Mutations in a minibinder against a PemK/MazF family toxin

The target was a type II toxin-antitoxin system PemK/MazF family toxin.

Target sequence: MTLDKGDIVLVRFPFSDLSQTKLRPALVLAVSKTIDEITLCFISSQNTKSLTYDEFVISISDSEFAQTGLKTDSKVRVTRIITLERKLILRRIGKLGKKQMQTLNETLVTAFNLD

Starting minibinder sequence: QPLEGMSFTAQLRKLLKILRKLERKQEFVDKYVKSSKKRRKKSDAINAEARVVKRAIRRLLFGPDADAAQ

Predicted starting complex, target first:
Amino acid sequence: MTLDKGDIVLVRFPFSDLSQTKLRPALVLAVSKTIDEITLCFISSQNTKSLTYDEFVISISDSEFAQTGLKTDSKVRVTRIITLERKLILRRIGKLGKKQMQTLNETLVTAFNLD
Amino acid sequence: QPLEGMSFTAQLRKLLKILRKLERKQEFVDKYVKSSKKRRKKSDAINAEARVVKRAIRRLLFGPDADAAQ
Repeated sequence: MTLDKGDIVLVRFPFSDLSQTKLRPALVLAVSKTIDEITLCFISSQNTKSLTYDEFVISISDSEFAQTGLKTDSKVRVTRIITLERKLILRRIGKLGKKQMQTLNETLVTAFNLD
Repeated sequence: QPLEGMSFTAQLRKLLKILRKLERKQEFVDKYVKSSKKRRKKSDAINAEARVVKRAIRRLLFGPDADAAQ
């Protein structure tokens, strides 16, 4: 499967709670062609109304929500970036829409003080 | 280093560390450099370096046309 920035995937991540492996949705930030690695941020459905400066919400009310493959209001913390081998990605479940991609990029600019 | 995001994540962390050093340097200039002429000169130099680092970070995050990725 071909992955691009903005894709939403399911990932098996063994260290999320230190007790067992769970499937987690994640947002693809970058794809390395050279070493078959994917850089991503995890997506959470917890505390979606309590945001820090480095987070944005993917809301059920967004016109672009259906194409994300998510099931409920979710948030992304763009500063918690992880790079994993592609083989840990089980499948793509959706992608961000154009407006949501703009929000991601704006959040990255704010989070990393890039103005 | 097959276990880490070697080029992307390592580059990003390095660039962010440089940017944070420049931010701390600006804070020092703002707080302790009292001459307005010296303060402006030092801030201009820091801002010039910061612009280069920020462009590199934007290129890493948004691709070669980073300024158009808005």

All structures and binding outcomes described here were predicted by computation, and none was measured in an assay.

Mutant 1 combined M6L, L16Y and K54N, and it ranked far worse than the starting design, which served as the reference. In the reference, binder Met6 lay in a loop with no lasting target contact, and Leu16 in helix 1 packed against target Phe112. Binder Lys54, in helix 2, rested on target Leu114 and hydrogen-bonded to the backbone of target Asn113 and Asp115. The mutant could not be placed reliably on the target. A bulky tyrosine may have crowded Phe112, or the shorter asparagine may have fallen short of the target backbone, but the effects could not be separated. The mutations were dropped.

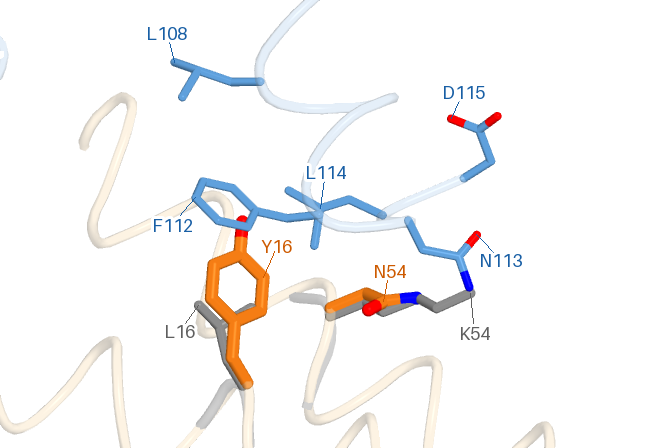
K54N and L16Y laid onto the reference pose near target Leu108, Phe112, Asn113, Leu114 and Asp115, with old side chains in gray, new ones in orange and target residues in blue. Here and below, any dashes link polar atoms that lie close in one sampled model; the description keeps to bonds found in a majority of the models.

Mutant 2 carried L19N, and predicted binding was essentially unchanged. Leu19, in binder helix 1, had only grazed target Phe112, Asn113 and Leu114. The asparagine formed a hydrogen bond to the backbone of Phe112, and binder Arg13 gained one to the backbone of target Ile81. A polar group must give up bonds to water to bond with a partner, which may explain why the new contacts brought no net gain. The reference stayed the same.

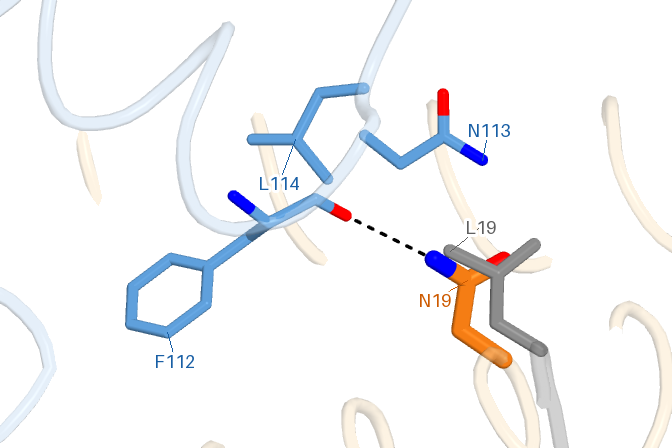
L19N beside target Phe112, Asn113 and Leu114.

Mutant 3, with L16G, R58F and A69V, scored far below the reference and was discarded. Arg58, in binder helix 2, had both lain against target Leu114 and hydrogen-bonded to its backbone, while binder Ala69, in the terminal loop, had no stable contact. No dependable bound structure emerged for the mutant. A phenylalanine side chain cannot donate arginine's hydrogen bond, and glycine at position 16 removes the side chain facing target Phe112 and tends to loosen a helix. Either could have contributed to the loss.

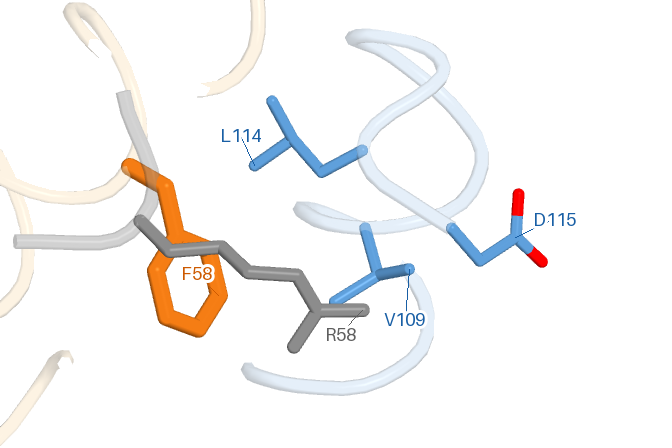
R58F with target Val109, Leu114 and Asp115.

Mutant 4 had the single mutation L61Q, which greatly reduced predicted binding. Leu61, in binder helix 2, had made a hydrogen bond through its backbone to target Lys5, and the mutant's position on the target was too uncertain to assign contacts. Glutamine has the same backbone, so that bond did not readily explain the result. More probably, a polar amide was poorly suited to the nonpolar surroundings formed by target Leu108, Phe112 and Leu114. Leucine was retained.

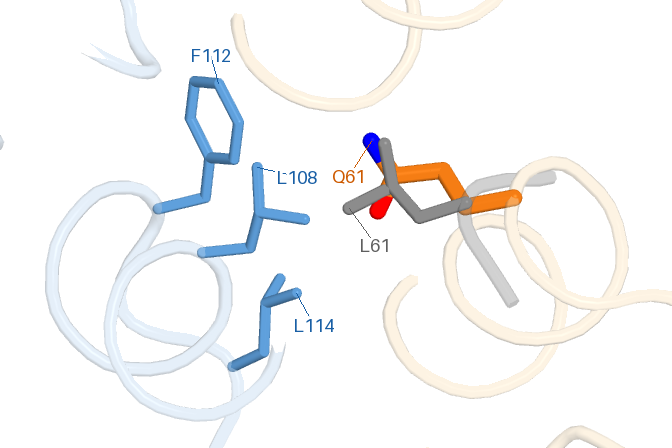
L61Q laid onto the reference pose, with target Leu108, Phe112 and Leu114.

Mutant 5 brought together F8D, L61V and F62S, and ranked far worse. In the reference, Phe8 of binder helix 1 sat against target Ala30 and Thr39, both in strands, and Phe62 of binder helix 2 covered Asn105, Leu108 and Val109 on a target helix. The prediction gave no trustworthy complex for the mutant. Replacing aromatic rings with a charged aspartate and a small serine, while also shortening Leu61, probably removed too much nonpolar surface, although no single mutation could be blamed. None was kept.

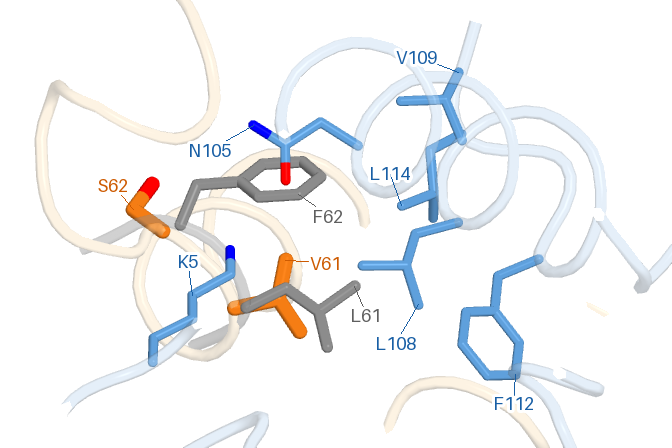
F62S and L61V laid onto the reference pose, with target Lys5, Asn105, Leu108, Val109, Phe112 and Leu114.

Mutant 6 paired L16M with F62Y and scored far below the reference. Both mutations were chemically modest, yet the binder no longer had a well-defined place on the target. Methionine put a more flexible chain where leucine had met target Phe112. Tyrosine added a hydroxyl to the ring that had lain on target Asn105, Leu108 and Val109, where it might have lacked room or a bonding partner. This pair alone could not show which mattered, and both were set aside.

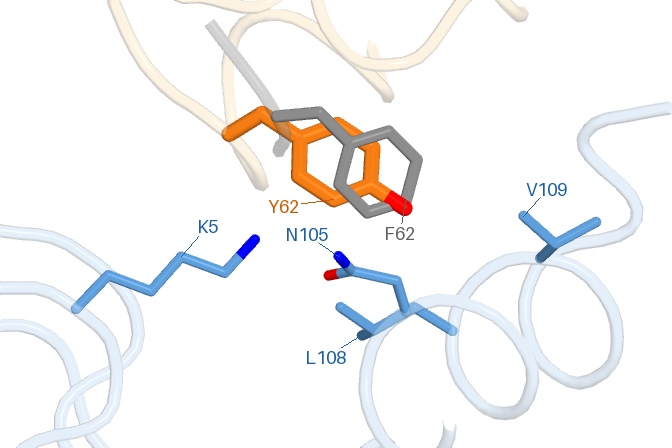
F62Y with target Lys5, Asn105, Leu108 and Val109.

Mutant 7 carried T9A and ranked better. Thr9, in binder helix 1, had hydrogen-bonded to target Thr83, whereas alanine only brushed target Thr39, Ile81 and Thr83. The threonine's bond was evidently dispensable. The contacts did not explain the gain, but alanine favors a helix more than threonine does, and its small size may have let the helix settle more easily against the target. This mutant became the reference.

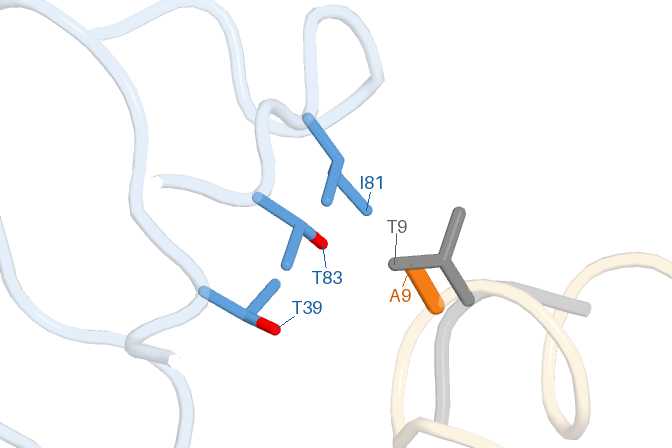
T9A with target Thr39, Ile81 and Thr83.

Mutant 8 added R20K, S36G and A69V, and predicted binding improved. Binder positions 20 in helix 1 and 36 in helix 2 had no persistent target contact before or after. In the binder's terminal loop, Val69 now packed against target Asn105, which alanine had not done. The larger nonpolar side chain may have extended the edge of the interface, though the other mutations could have acted through the binder's own fold. All three were carried into the new reference.

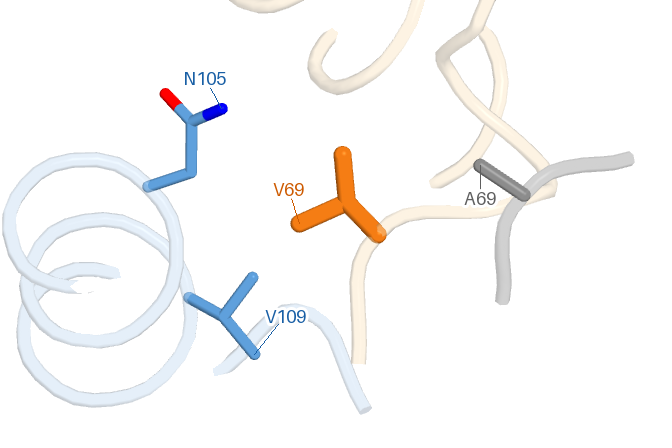
A69V with target Asn105 and Val109, the earlier binder laid onto the new pose.

Mutant 9, carrying S7P and F8I, scored below that reference. Binder Ser7, in the loop before helix 1, had made glancing contact with target Glu37, and proline lightly touched both Glu37 and target Thr83. At binder position 8, isoleucine kept the packing against target Thr39 but lost that against Ala30. The smaller side chain or the stiffer loop could have been responsible, and neither mutation was adopted.

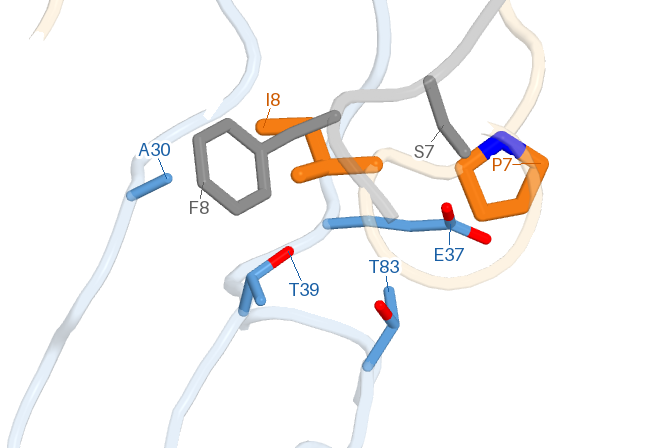
F8I and S7P with target Ala30, Glu37, Thr39 and Thr83.

Mutant 10 contained F8I alone, and it ranked worse. This time the isoleucine lay against target Ala30 and lost Thr39. In both isoleucine mutants, then, the branched side chain covered only part of the strand surface that phenylalanine had spanned, suggesting that this patch suited a broad, flat ring. Phe8 stayed in the binder.

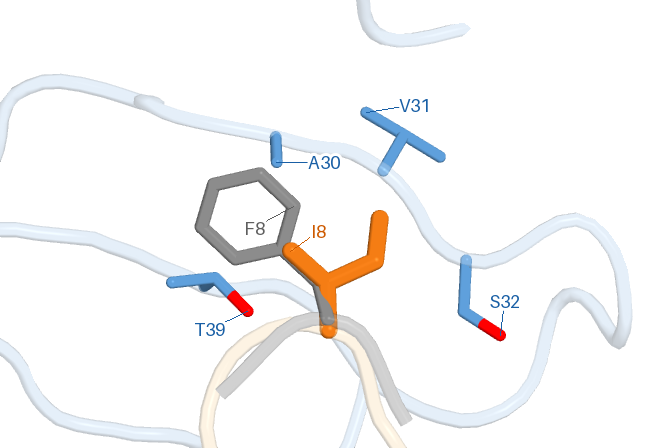
F8I with target Ala30, Val31, Ser32 and Thr39.

Mutant 11 combined L19N with E27A and scored about level with the reference. Binder Asn19 again replaced leucine's faint contacts with a hydrogen bond to the backbone of target Phe112, and binder Glu23 gained packing against target Asn113. Position 27, further along binder helix 1, made no regular contact as either glutamate or alanine. As in mutant 2, an added hydrogen bond came with no clear benefit, and the mutations were not kept.

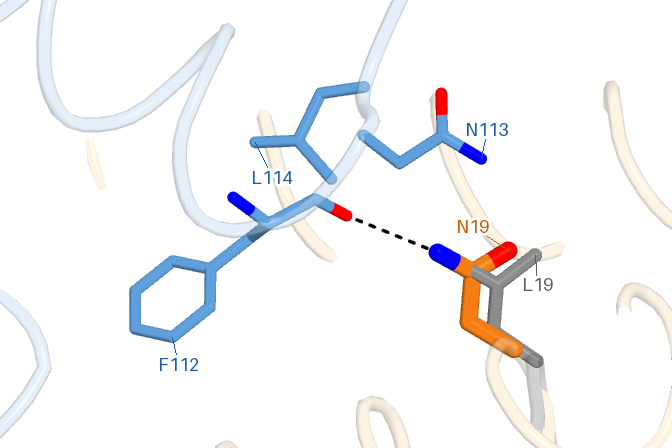
L19N with target Phe112, Asn113 and Leu114.

In mutant 12, R59K left predicted binding about the same. Neither arginine nor lysine at this position in binder helix 2 engaged the target consistently. The exchange also preserved the positive charge, so there was probably little for the target to respond to. The reference kept Arg59.

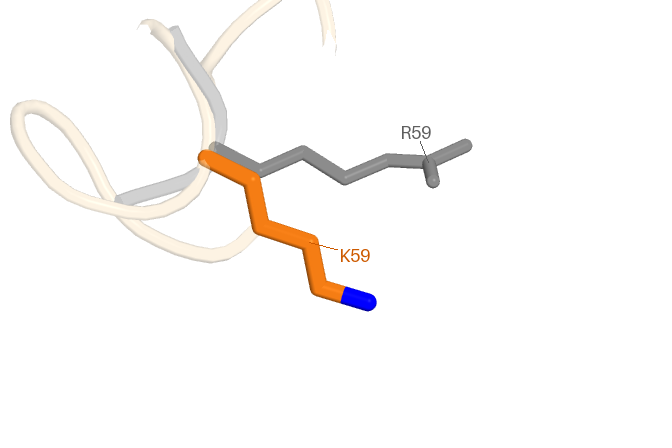
R59K, with no target residue close enough to be drawn.

Mutant 13 carried L12I and F62Y, and predicted binding was greatly reduced. Leu12, in binder helix 1, had been in only marginal contact with target Ile81, while binder Phe62 had been seated on target Asn105, Leu108 and Val109. No reliable binding arrangement was found for the mutant. It shared F62Y with mutant 6, which pointed toward the added hydroxyl, although each had a second mutation. The pair was discarded.

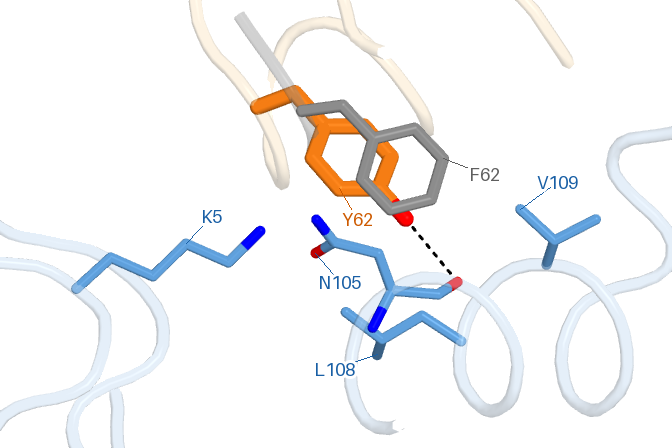
F62Y beside target Lys5, Asn105, Leu108 and Val109.

Mutant 14, with L12I alone, ranked about the same as the reference. Isoleucine packed more fully against target Ile81, binder Ser7 came to rest on target Thr83, and binder Ala9 met target Ile81 and Ile82. These additions did not lift the ranking, and L12I was not carried forward. Its neutrality did imply that F62Y was the main cause of the loss in mutant 13. Because the serine-containing mutant 5 had also fared badly, binder position 62 appeared to need a large, wholly nonpolar side chain.

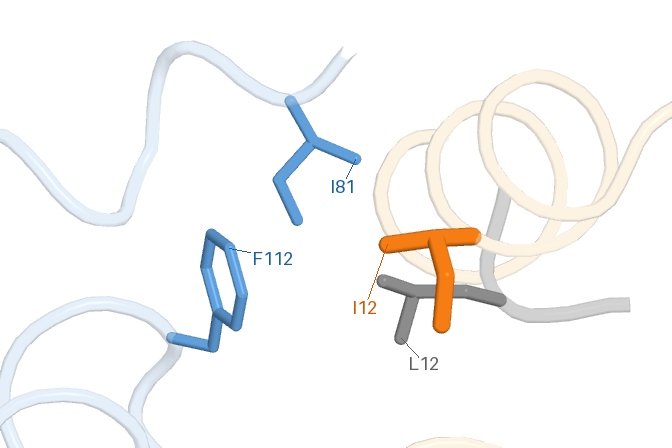
L12I with target Ile81 and Phe112.

Mutant 15 paired L16A with E23M, both in binder helix 1, and scored above the reference. Ala16 still packed against target Phe112, and Met23 lay against target Asn113 in place of the glutamate's hydrogen bond. Binder Ser7 gained packing with target Thr83, as did binder Ala9 with target Ile81 and Ile82. Meanwhile, binder Lys54 lost its bond to the Asn113 backbone, and binder Val69 came off target Asn105. The smaller alanine may have let helix 1 sit closer, and methionine would be easier to bury than a charged glutamate, but neither was tested alone. The result showed that leucine was not essential at position 16. The earlier mutants with tyrosine, glycine or methionine there had all changed a helix 2 contact residue as well, so their losses could not be pinned on this position. Mutant 15 became the reference.

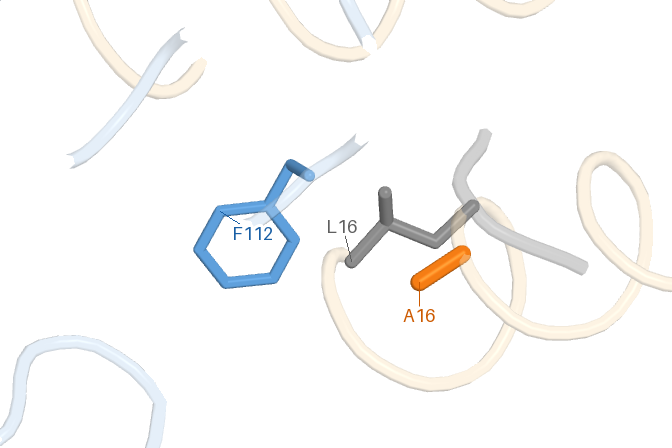
L16A with target Phe112.

Mutant 16 combined S7P with L19N and ranked worse. Binder Pro7 lay against target Thr83 as serine had. Binder Leu19, which in this reference packed against target Asn113, gave way to an asparagine bonded to the backbone of target Phe112 and Asn113. L19N had been tolerated when the leucine made only faint contact, so it may have cost more once there was packing to lose. Alternatively, proline may have constrained the loop unfavorably. Neither mutation was kept.

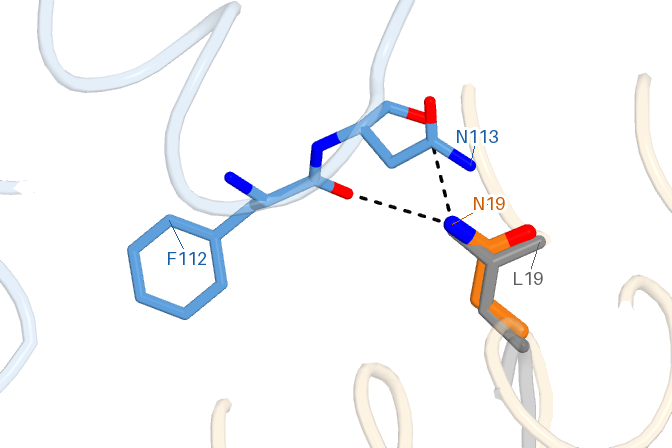
L19N with target Phe112 and Asn113.

The best design overall was mutant 15, which carried T9A, L16A, R20K, E23M, S36G and A69V. It ranked far better than the starting design, and its interface was predicted with confidence.

Final sequence: QPLEGMSFAAQLRKLAKILKKLMRKQEFVDKYVKSGKKRRKKSDAINAEARVVKRAIRRLLFGPDADAVQ

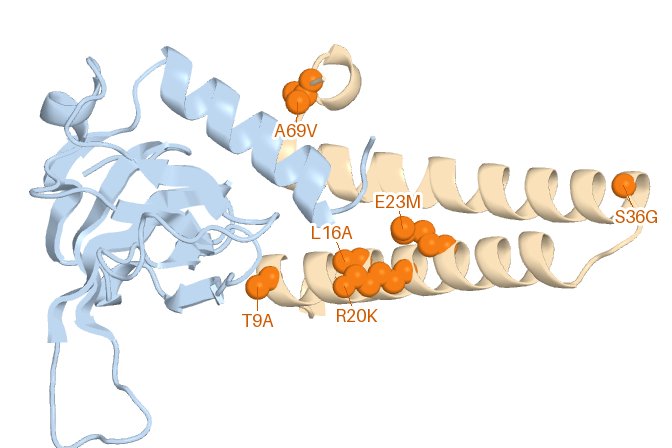
The whole final complex, with the target in pale blue, the binder in pale orange and the side chains that differ from the start as orange spheres.

Taken together, the predictions favored a largely nonpolar face spread over both binder helices, supported by hydrogen bonds involving backbone atoms. On helix 1, they favored an aromatic Phe8 spanning target Ala30 and Thr39, followed by a small Ala9 against target Ile81 and Ile82, its backbone bonded to target Thr83. Nearby, binder Ser7 rested on Thr83 and binder Arg13 bonded to the Ile81 backbone. Binder Leu12 and Ala16 met target Phe112, while binder Leu19 and Met23 met target Asn113, with Ala16 and Met23 supported only as a pair.

On helix 2, the predictions favored a nonpolar Leu61 against target Leu108 and Phe112, its backbone bonded to target Lys5, and the plain aromatic ring of Phe62 on target Asn105, Leu108 and Val109. Binder Lys54, Ile57 and Arg58 gathered around target Leu114, with the long arginine also reaching its backbone, although none of these was tested singly. The changes to avoid were polar groups at binder positions 61 and 62, even a tyrosine hydroxyl, loss of the ring at position 8 and, less certainly, proline at position 7. Extra hydrogen bonds from position 19 brought no predicted gain, which suggested that close nonpolar fit mattered more on this surface than added polar contacts.